# Fitting a nanobody to a tail assembly chaperone

A phenylalanine juts from a helix of our target, a tail assembly chaperone protein, with greasy side chains on one side and polar ones on the other. Our binder, a nanobody, meets this surface with its three CDR loops.

Target: MLKTIKIDGKAVDFKITASFPIRFENQFNYDILQALLPTVAEVFEGVQNATTKEDEVTAVLNNLMSLKLTDIQKLVWVFAQTADKDIPEIVDWYDSFEEFPMFDVLKELVPCVISSLITKKKLQTITKKKES

Starting nanobody: QVQLVESGGGLVQPGGSLRLSCAASGFGDGVYIMGWYRQAPGKQRELVARFLGEILTKYADSVKGRFTISGDNAKNTVYLQMNSLKPEDTAVYYCNARRLLASPDDEDWDYWGQGTQVTVSS

Predicted complex (target, then binder):
């Protein structure tokens, strides 16, 4: 999935692929899914009681804050690097923005991340009688 | 435009089984949490089951172990398998789709089917 978000008046591209956990591990040397999957489960539970769109946004963001901020920053950078391999290293990349609106960025990217985790391949794996 | 069409309701004896289907269309690139709700006469609509991506599921305590929600992405269809049905399961069953993080300007956050009647009676 490709997503373009306006940050500091610039169009910034983000690409989310099924390989994002591998790309994260290659770059940062740990498995983000251990933290991310429970957070997705908490988001699922948290949003079911929402009665307004605003309540849903609050529930999503509250559950995302159970992750370390640096894990969120790394993941967002991985999506940006996947879209454009020539962006600077993570610290220099974030420092290239006067203001980085992480809240607005996450609102755009969270559905894409969840979609990546719940792809057709999981259904195909089930129909192949569970490959281990 | 998201559209949801339920089918599979009917009259069944206690202990019987039914399988509800919800044919969905119009999702586009949105991510949707799918669910089944029910409303008995004189009662508020209540959650029966929800799922996200066929991996994350939630069931009402009153149906846990008897009902199973599932999906078929190739057919854009969500199912509710209802086993060991009881008279208290009698209700109109509604399919629901909720778009995750819908825009504040979007009028269509929740989508509902027209409902299908399930009657459990001897």
């Amino acid at each position: 999935m490709l997503k373009t978000i306006k940050i500091d008046g610039k169009a910034v591209d983000f690409k989310i692929t099924a390989s994002f956990p591998i790309r994260f591990e290659n770059q940062f040397n740990y498995d983000i899914l251990q933290a991310l999957l429970p957070t997705v489960a908490e988001v699922f539970e948290g949003v079911q009681n929402a009665t307004t769109k605003e309540d849903e946004v609050t529930a999503v963001l509250n559950n995302l804050m159970s992750l370390k901020l640096t894990d969120i920053q790394k993941l967002v950078w991985v999506f940006a690097q996947t879209a454009d391999k020539d962006i600077p290293e993570i610290v220099d990349w974030y420092d290239s923005f006067e203001e980085f609106p992480m809240f607005d960025v996450l609102k755009e990217l969270v559905p894409c991340v969840i979609s990546s985790l719940i792809t057709k391949k999981k259904l195909q794996t089930i129909t192949k009688k569970k490959e281990s | 435009q998201v559209q949801l069409v339920e089918s599979g309701g009917g009259l069944v004896q206690p202990g019987g089984s039914l399988r509800l289907s919800c044919a969905a269309s119009g999702f586009g690139d949105g991510v949707y949490i799918m669910g089944w709700y029910r409303q008995a006469p004189g009662k508020q609509r209540e959650l029966v089951a929800r799922f996200l991506g066929e991996i994350l599921t939630k069931y009402a305590d009153s149906v846990k172990g008897r009902f199973t929600i599932s999906g078929d992405n190739a057919k854009n269809t969500v199912y509710l398998q209802m086993n060991s049905l009881k008279p208290e399961d009698t209700a109109v069953y509604y399919c629901n789709a909720r778009r995750l993080l819908a825009s504040p300007d979007d009028e269509d956050w929740d989508y509902w089917g027209q409902g299908t009647q399930v009657t459990v009676s001897s």

Numbering runs sequentially along each chain, without an antibody scheme. The structures and binding outcomes here all come from computation, with nothing measured. Each step mutates the working design, the best so far, and is compared with it.

## Step 1: Arg98Tyr

The nanobody's Arg98, in CDR3, hydrogen-bonds to the backbone of target Ala50. Should Arg98Tyr be adopted, the target is predicted to be held far more weakly. No reliable binding pose emerges. A rigid ring probably cannot imitate arginine's long, flexible reach, and Arg98 stays.

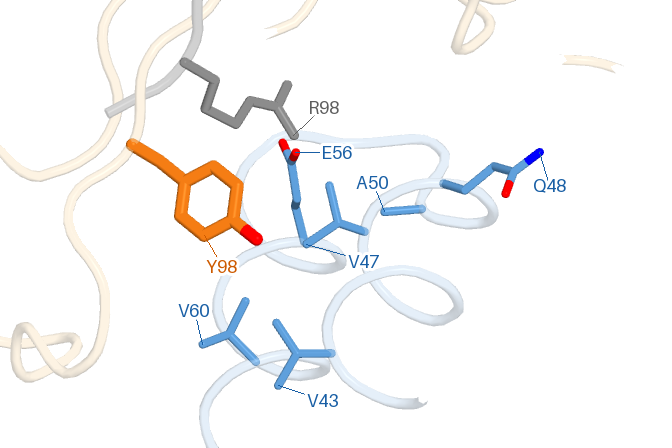
Arg98Tyr near target Gln48, Ala50 and Glu56, with the old side chain gray, the new one orange and target residues blue. Dashes in these pictures mark polar contacts in a single prediction; some don't hold up in repeat predictions, and the text doesn't count them.

## Step 2: Leu56Phe

In CDR2, Leu56 rests against target Ala41 and that prominent phenylalanine, Phe44. Predicted affinity following Leu56Phe turns out much higher. The ring keeps both partners and adds target Val40, likely covering the hydrophobic helix face more fully. The nanobody's Arg50 also moves its hydrogen bond from the backbone of target Gln48 to that of Phe44. Phe56 joins the working design.

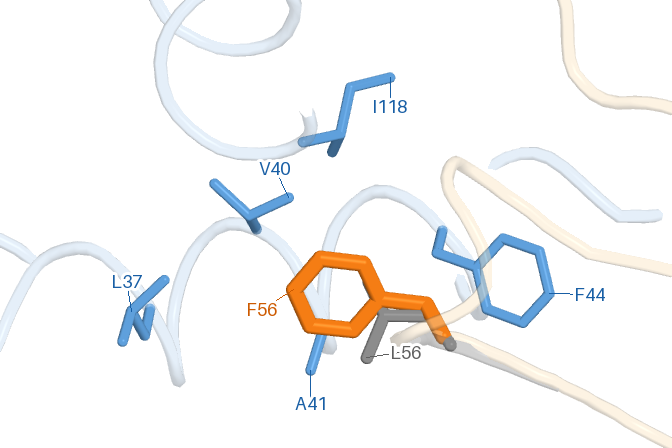
Leu56Phe beside target Val40, Ala41 and Phe44.

## Step 3: Lys58Tyr

CDR2's Lys58 forms a salt bridge with target Glu45, hydrogen-bonds to Gln48 and lies against Phe44. Against the target, the Lys58Tyr variant is predicted to perform far worse than the working design. Tyrosine still touches Phe44 and Gln48 but makes neither polar bond, and the nanobody's Arg50 lets go of Phe44. Packing apparently cannot replace the charge, so lysine remains.

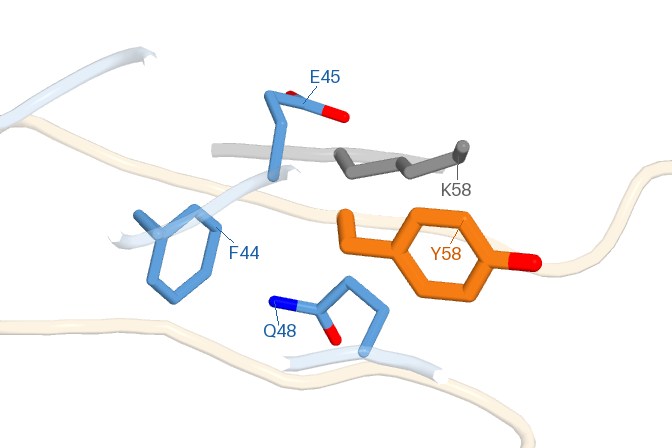
Lys58Tyr with target Phe44, Glu45 and Gln48.

## Step 4: Leu52Phe + Gly53Glu + Ile55Val

Within CDR2, Leu52 nestles among target Phe44, Ile114 and Ile118, while Gly53 grazes target Ile118 and Ile55 grazes Leu117. Once these mutations are introduced, the modelled interaction weakens sharply. Phe52 keeps leucine's partners, Glu53 makes only glancing contact, and Val55 meets target Thr119, Lys120 and Leu123. The nanobody's Arg50 loses Phe44, and its Phe56 loses Val40. Crowding or the new charge could be responsible, but no single mutation can be blamed. All are dropped.

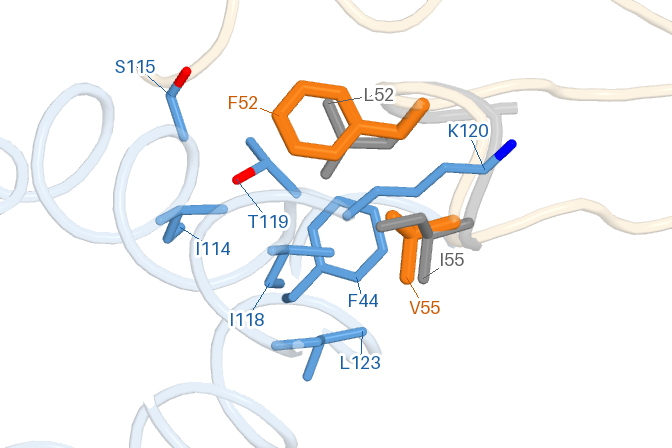
Leu52Phe + Ile55Val near target Phe44, Ile118 and Thr119, with the old binder laid onto the new pose.

## Step 5: Arg50Met

Arg50, in CDR2, leans on target Phe44 and Gln48 and hydrogen-bonds to the Phe44 backbone. With Arg50Met, the target is expected to be held far more loosely. Methionine touches only Gln48, and the nanobody shifts, pulling its Phe56 off target Val40 and Ala41. Arginine's hydrogen-bonding tip seems to hold the loop in register, and it stays.

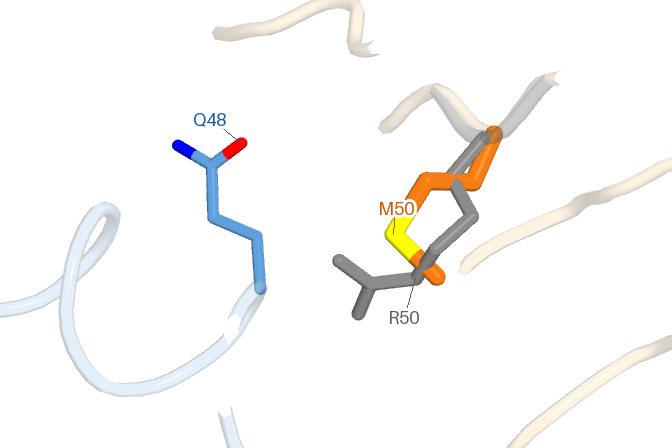
Arg50Met beside target Gln48, with the old binder laid onto the new pose.

## Step 6: Arg50Met + Ile55Val + Phe56Asp

Here the nanobody's Arg50 and Phe56 both contact target Phe44, while its Ile55 only brushes Leu117. Computed affinity following these mutations turns out much lower, and no convincing pose is found. Arg50Met is already costly alone, and aspartate plausibly suits the greasy helix poorly, though its share is unknown. The working design stands.

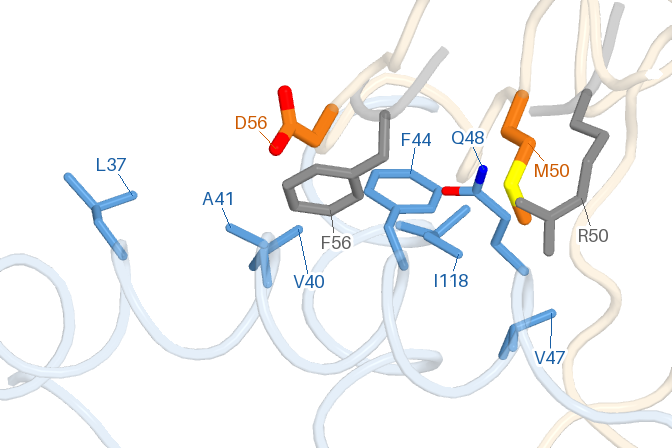
Arg50Met + Phe56Asp near target Val40, Ala41, Phe44 and Gln48.

## Step 7: Phe56Pro

The nanobody's Phe56 covers target Val40, Ala41 and Phe44. In the prediction, the Phe56Pro variant fares far worse than the working design. Proline makes no lasting contact, and the nanobody's Ile33 and Arg50 also leave Phe44. Its small ring probably lacks the reach and may distort the loop, so Phe56 is kept.

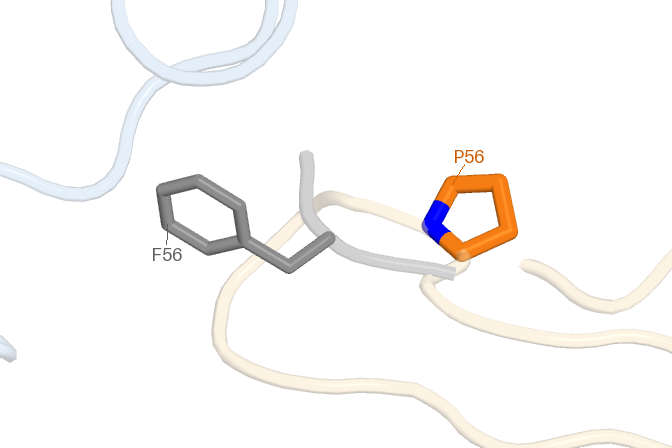
Phe56Pro, with the old binder laid onto the new pose and no target residue close enough to draw.

## Step 8: Arg98Leu

CDR3's Arg98 still bonds to the backbone of target Ala50. Once Arg98Leu is introduced, the predicted interaction weakens greatly. Leucine merely skims target Glu56, and its side chain has no hydrogen bond to donate. That likely explains the loss, and Arg98 stays.

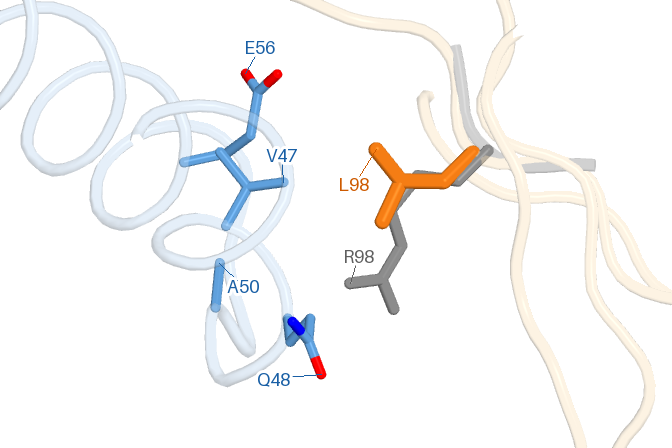
Arg98Leu near target Val47, Gln48, Ala50 and Glu56.

## Step 9: Ile55Leu + Ser103Pro + Asp110Ile

CDR2's Ile55 brushes target Leu117. In CDR3, Ser103 bonds through its backbone to target Lys53, and Asp110 has no consistent partner. Should this trio be adopted, the target is predicted to be held more tightly.

Pro103 preserves the backbone bond, while Leu55 and Ile110 lightly touch target Leu37 and Ala50, respectively. The nanobody's Leu100 now meets target Val47, and its Arg50 gains a hydrogen bond to Gln48. Proline may steady the loop, but the credit cannot be divided. All three enter the working design.

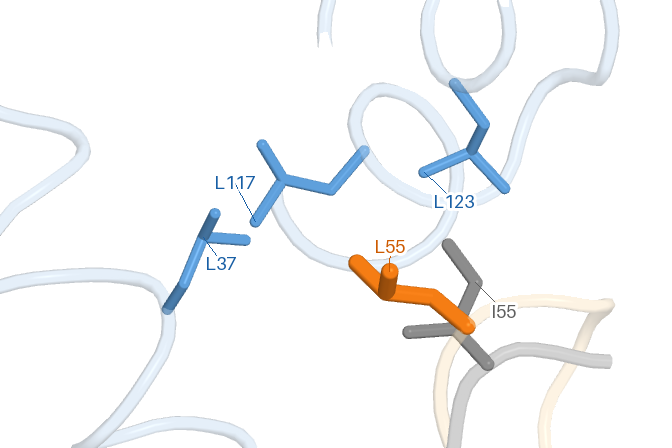
Ile55Leu near target Leu37, Leu117 and Leu123.

## Step 10: Glu54Asp + Lys58Tyr + Arg98Asn

The nanobody's Glu54 has no stable contact, its Lys58 now just rests on target Phe44, and its Arg98 bonds to the backbone of target Val47, Gln48 and Ala50. Predicted affinity following these mutations turns out lower. The pose moves: Asp54 hydrogen-bonds to target Thr119 and Tyr58 stays on Phe44, but Asn98 loses touch. The new bonds may not repay the loss of arginine's, though the effects are entangled. None is kept.

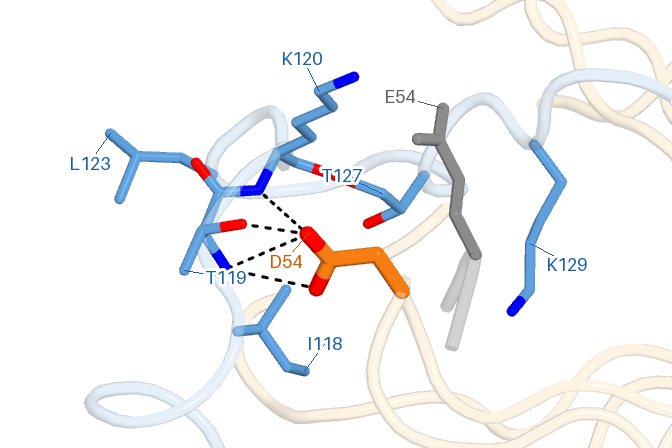
Glu54Asp near target Ile118, Thr119 and Lys120.

## Step 11: Gly53Ser

CDR2's Gly53 scarcely reaches target Ile118. Against the target, the Gly53Ser variant is predicted to outperform the working design. Serine settles against Ile118, probably filling a small gap without bringing a charge. Ser53 is carried forward.

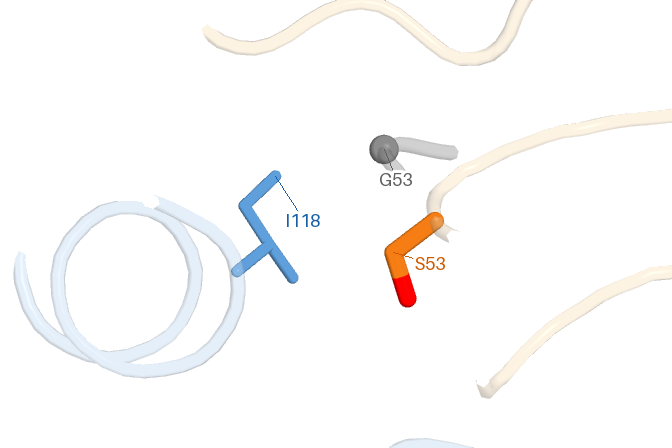
Gly53Ser beside target Ile118.

## Step 12: Leu52Gly

The nanobody's Leu52 spans target Phe44, Ile114 and Ile118. Once Leu52Gly is introduced, the computed interaction becomes far weaker. Glycine retains only a faint touch on Ile118, and the pose slides, bringing the nanobody's Phe56 onto target Leu37 and Ile118. Removing leucine likely hollows out the hydrophobic center of the interface, so it stays.

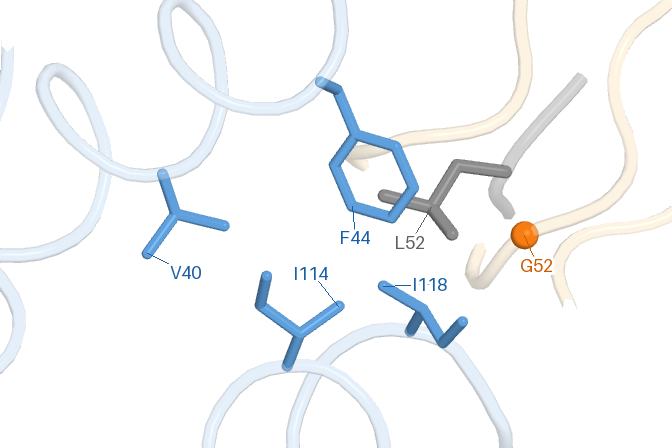
Leu52Gly among target Phe44, Ile114 and Ile118.

## Step 13: Lys58Tyr + Arg98Gly + Arg99Lys

In the current working design, Lys58 again pairs with target Glu45, Arg98 bonds to the backbone of target Gln48 and Ala50, and Arg99 grazes target Glu56. With these mutations, the target is expected to be held much more weakly. Tyr58 contacts only Phe44, Gly98 has no lasting partner, and Lys99 still grazes Glu56. The lost polar bonds are plausible causes, though not separated here. The set is discarded.

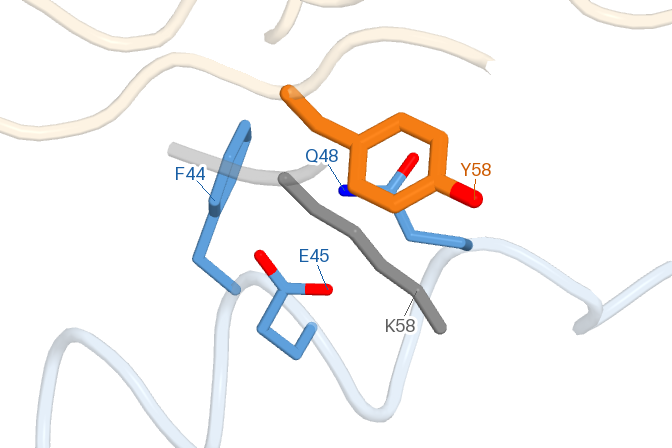
Lys58Tyr beside target Phe44, Glu45 and Gln48.

## Step 14: Ile33Val + Leu101Pro + Pro104Leu

CDR1's Ile33 sits on target Phe44, and CDR3's Pro104 skims target Lys53. The nanobody's Leu101 tucks among target Val57, Val60, Lys107, Val110 and Pro111, its backbone bonded to Glu56. Modelled affinity following these mutations turns out far lower, with no trustworthy pose. Proline lacks both leucine's reach and a backbone NH, making Leu101Pro a suspect, but it is not tried alone. The working design is unchanged.

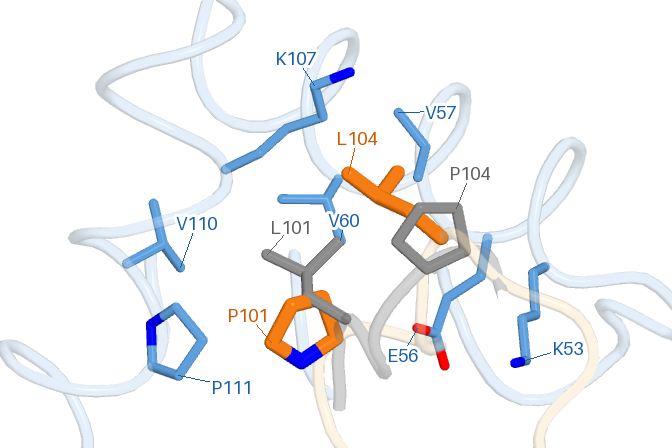
Leu101Pro + Pro104Leu near target Lys53, Glu56, Val60 and Pro111, with the variant laid onto the earlier design's pose.

## Step 15: Ser53Asp

The nanobody's Ser53 lies against target Ile118. The Ser53Asp variant is predicted to perform far worse than the working design. Aspartate keeps that contact, so the contacts alone do not explain the drop. Pressing a charge against a hydrophobic side chain may be the cost. Serine remains.

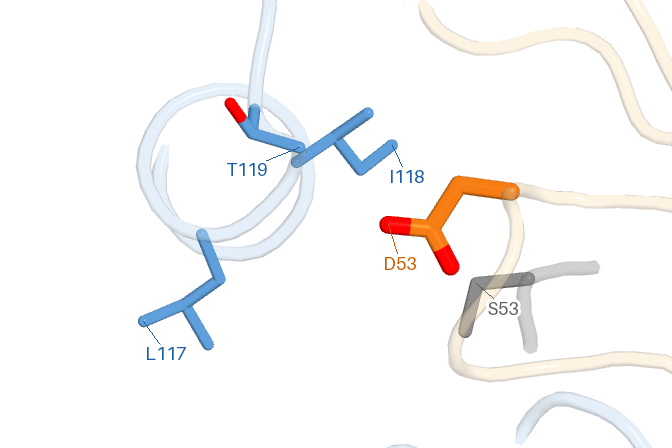
Ser53Asp near target Leu117, Ile118 and Thr119.

## Step 16: Glu107Ala

CDR3's Glu107 bonds through its backbone to target Lys53. Once Glu107Ala is introduced, the predicted interaction persists essentially unaltered. Alanine hardly touches Lys53, but the nanobody's Asp106 picks up a backbone bond to it, suggesting that neighbors can share this job. With no clear gain, Glu107 stays.

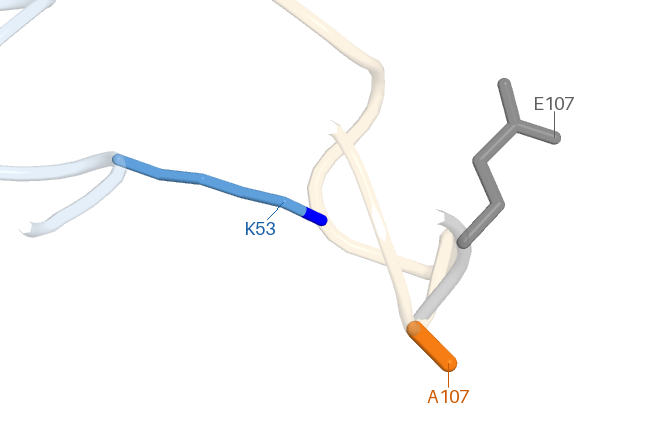
Glu107Ala beside target Lys53.

## What this target wants

The best design is the one from step 11, carrying Gly53Ser + Ile55Leu + Leu56Phe + Ser103Pro + Asp110Ile. It is predicted to bind far better than the starting nanobody, with a confidently modelled interface.

Final nanobody: QVQLVESGGGLVQPGGSLRLSCAASGFGDGVYIMGWYRQAPGKQRELVARFLSELFTKYADSVKGRFTISGDNAKNTVYLQMNSLKPEDTAVYYCNARRLLAPPDDEDWIYWGQGTQVTVSS

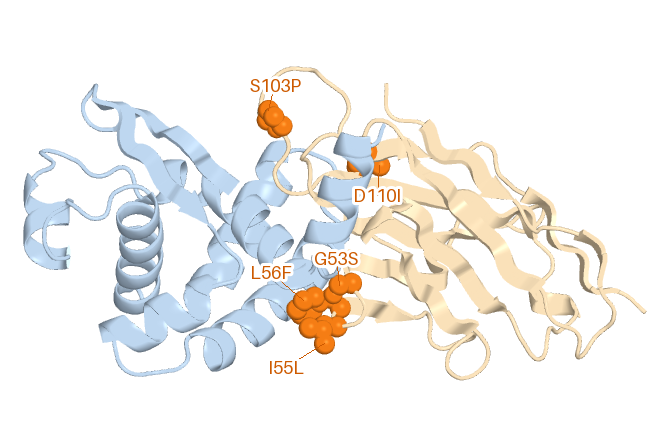
The final complex, with the target pale blue, the binder pale orange and side chains that differ from the start as orange spheres.

The predictions favor hydrophobic cover around target Phe44: phenylalanine at nanobody position 56, extending over Val40 and Ala41, and leucine at 52, reaching Ile114 and Ile118. Beside target Ile118, they prefer a small, neutral serine at nanobody position 53.

They also favor long, positively charged side chains at the polar rim, where the nanobody's Arg50 and Arg98 bond to the target backbone and its Lys58 pairs with Glu45. In CDR3, Leu101 fills a second hydrophobic patch, though its value is never isolated, and the loop's backbone holds target Lys53, with alanine tolerated at nanobody position 107. Leu55, Pro103 and Ile110 are supported only as a group.

What the predictions discourage is stripping bulk from nanobody positions 52 and 56, placing an acid against target Ile118, or trading those arginines and that lysine for uncharged side chains.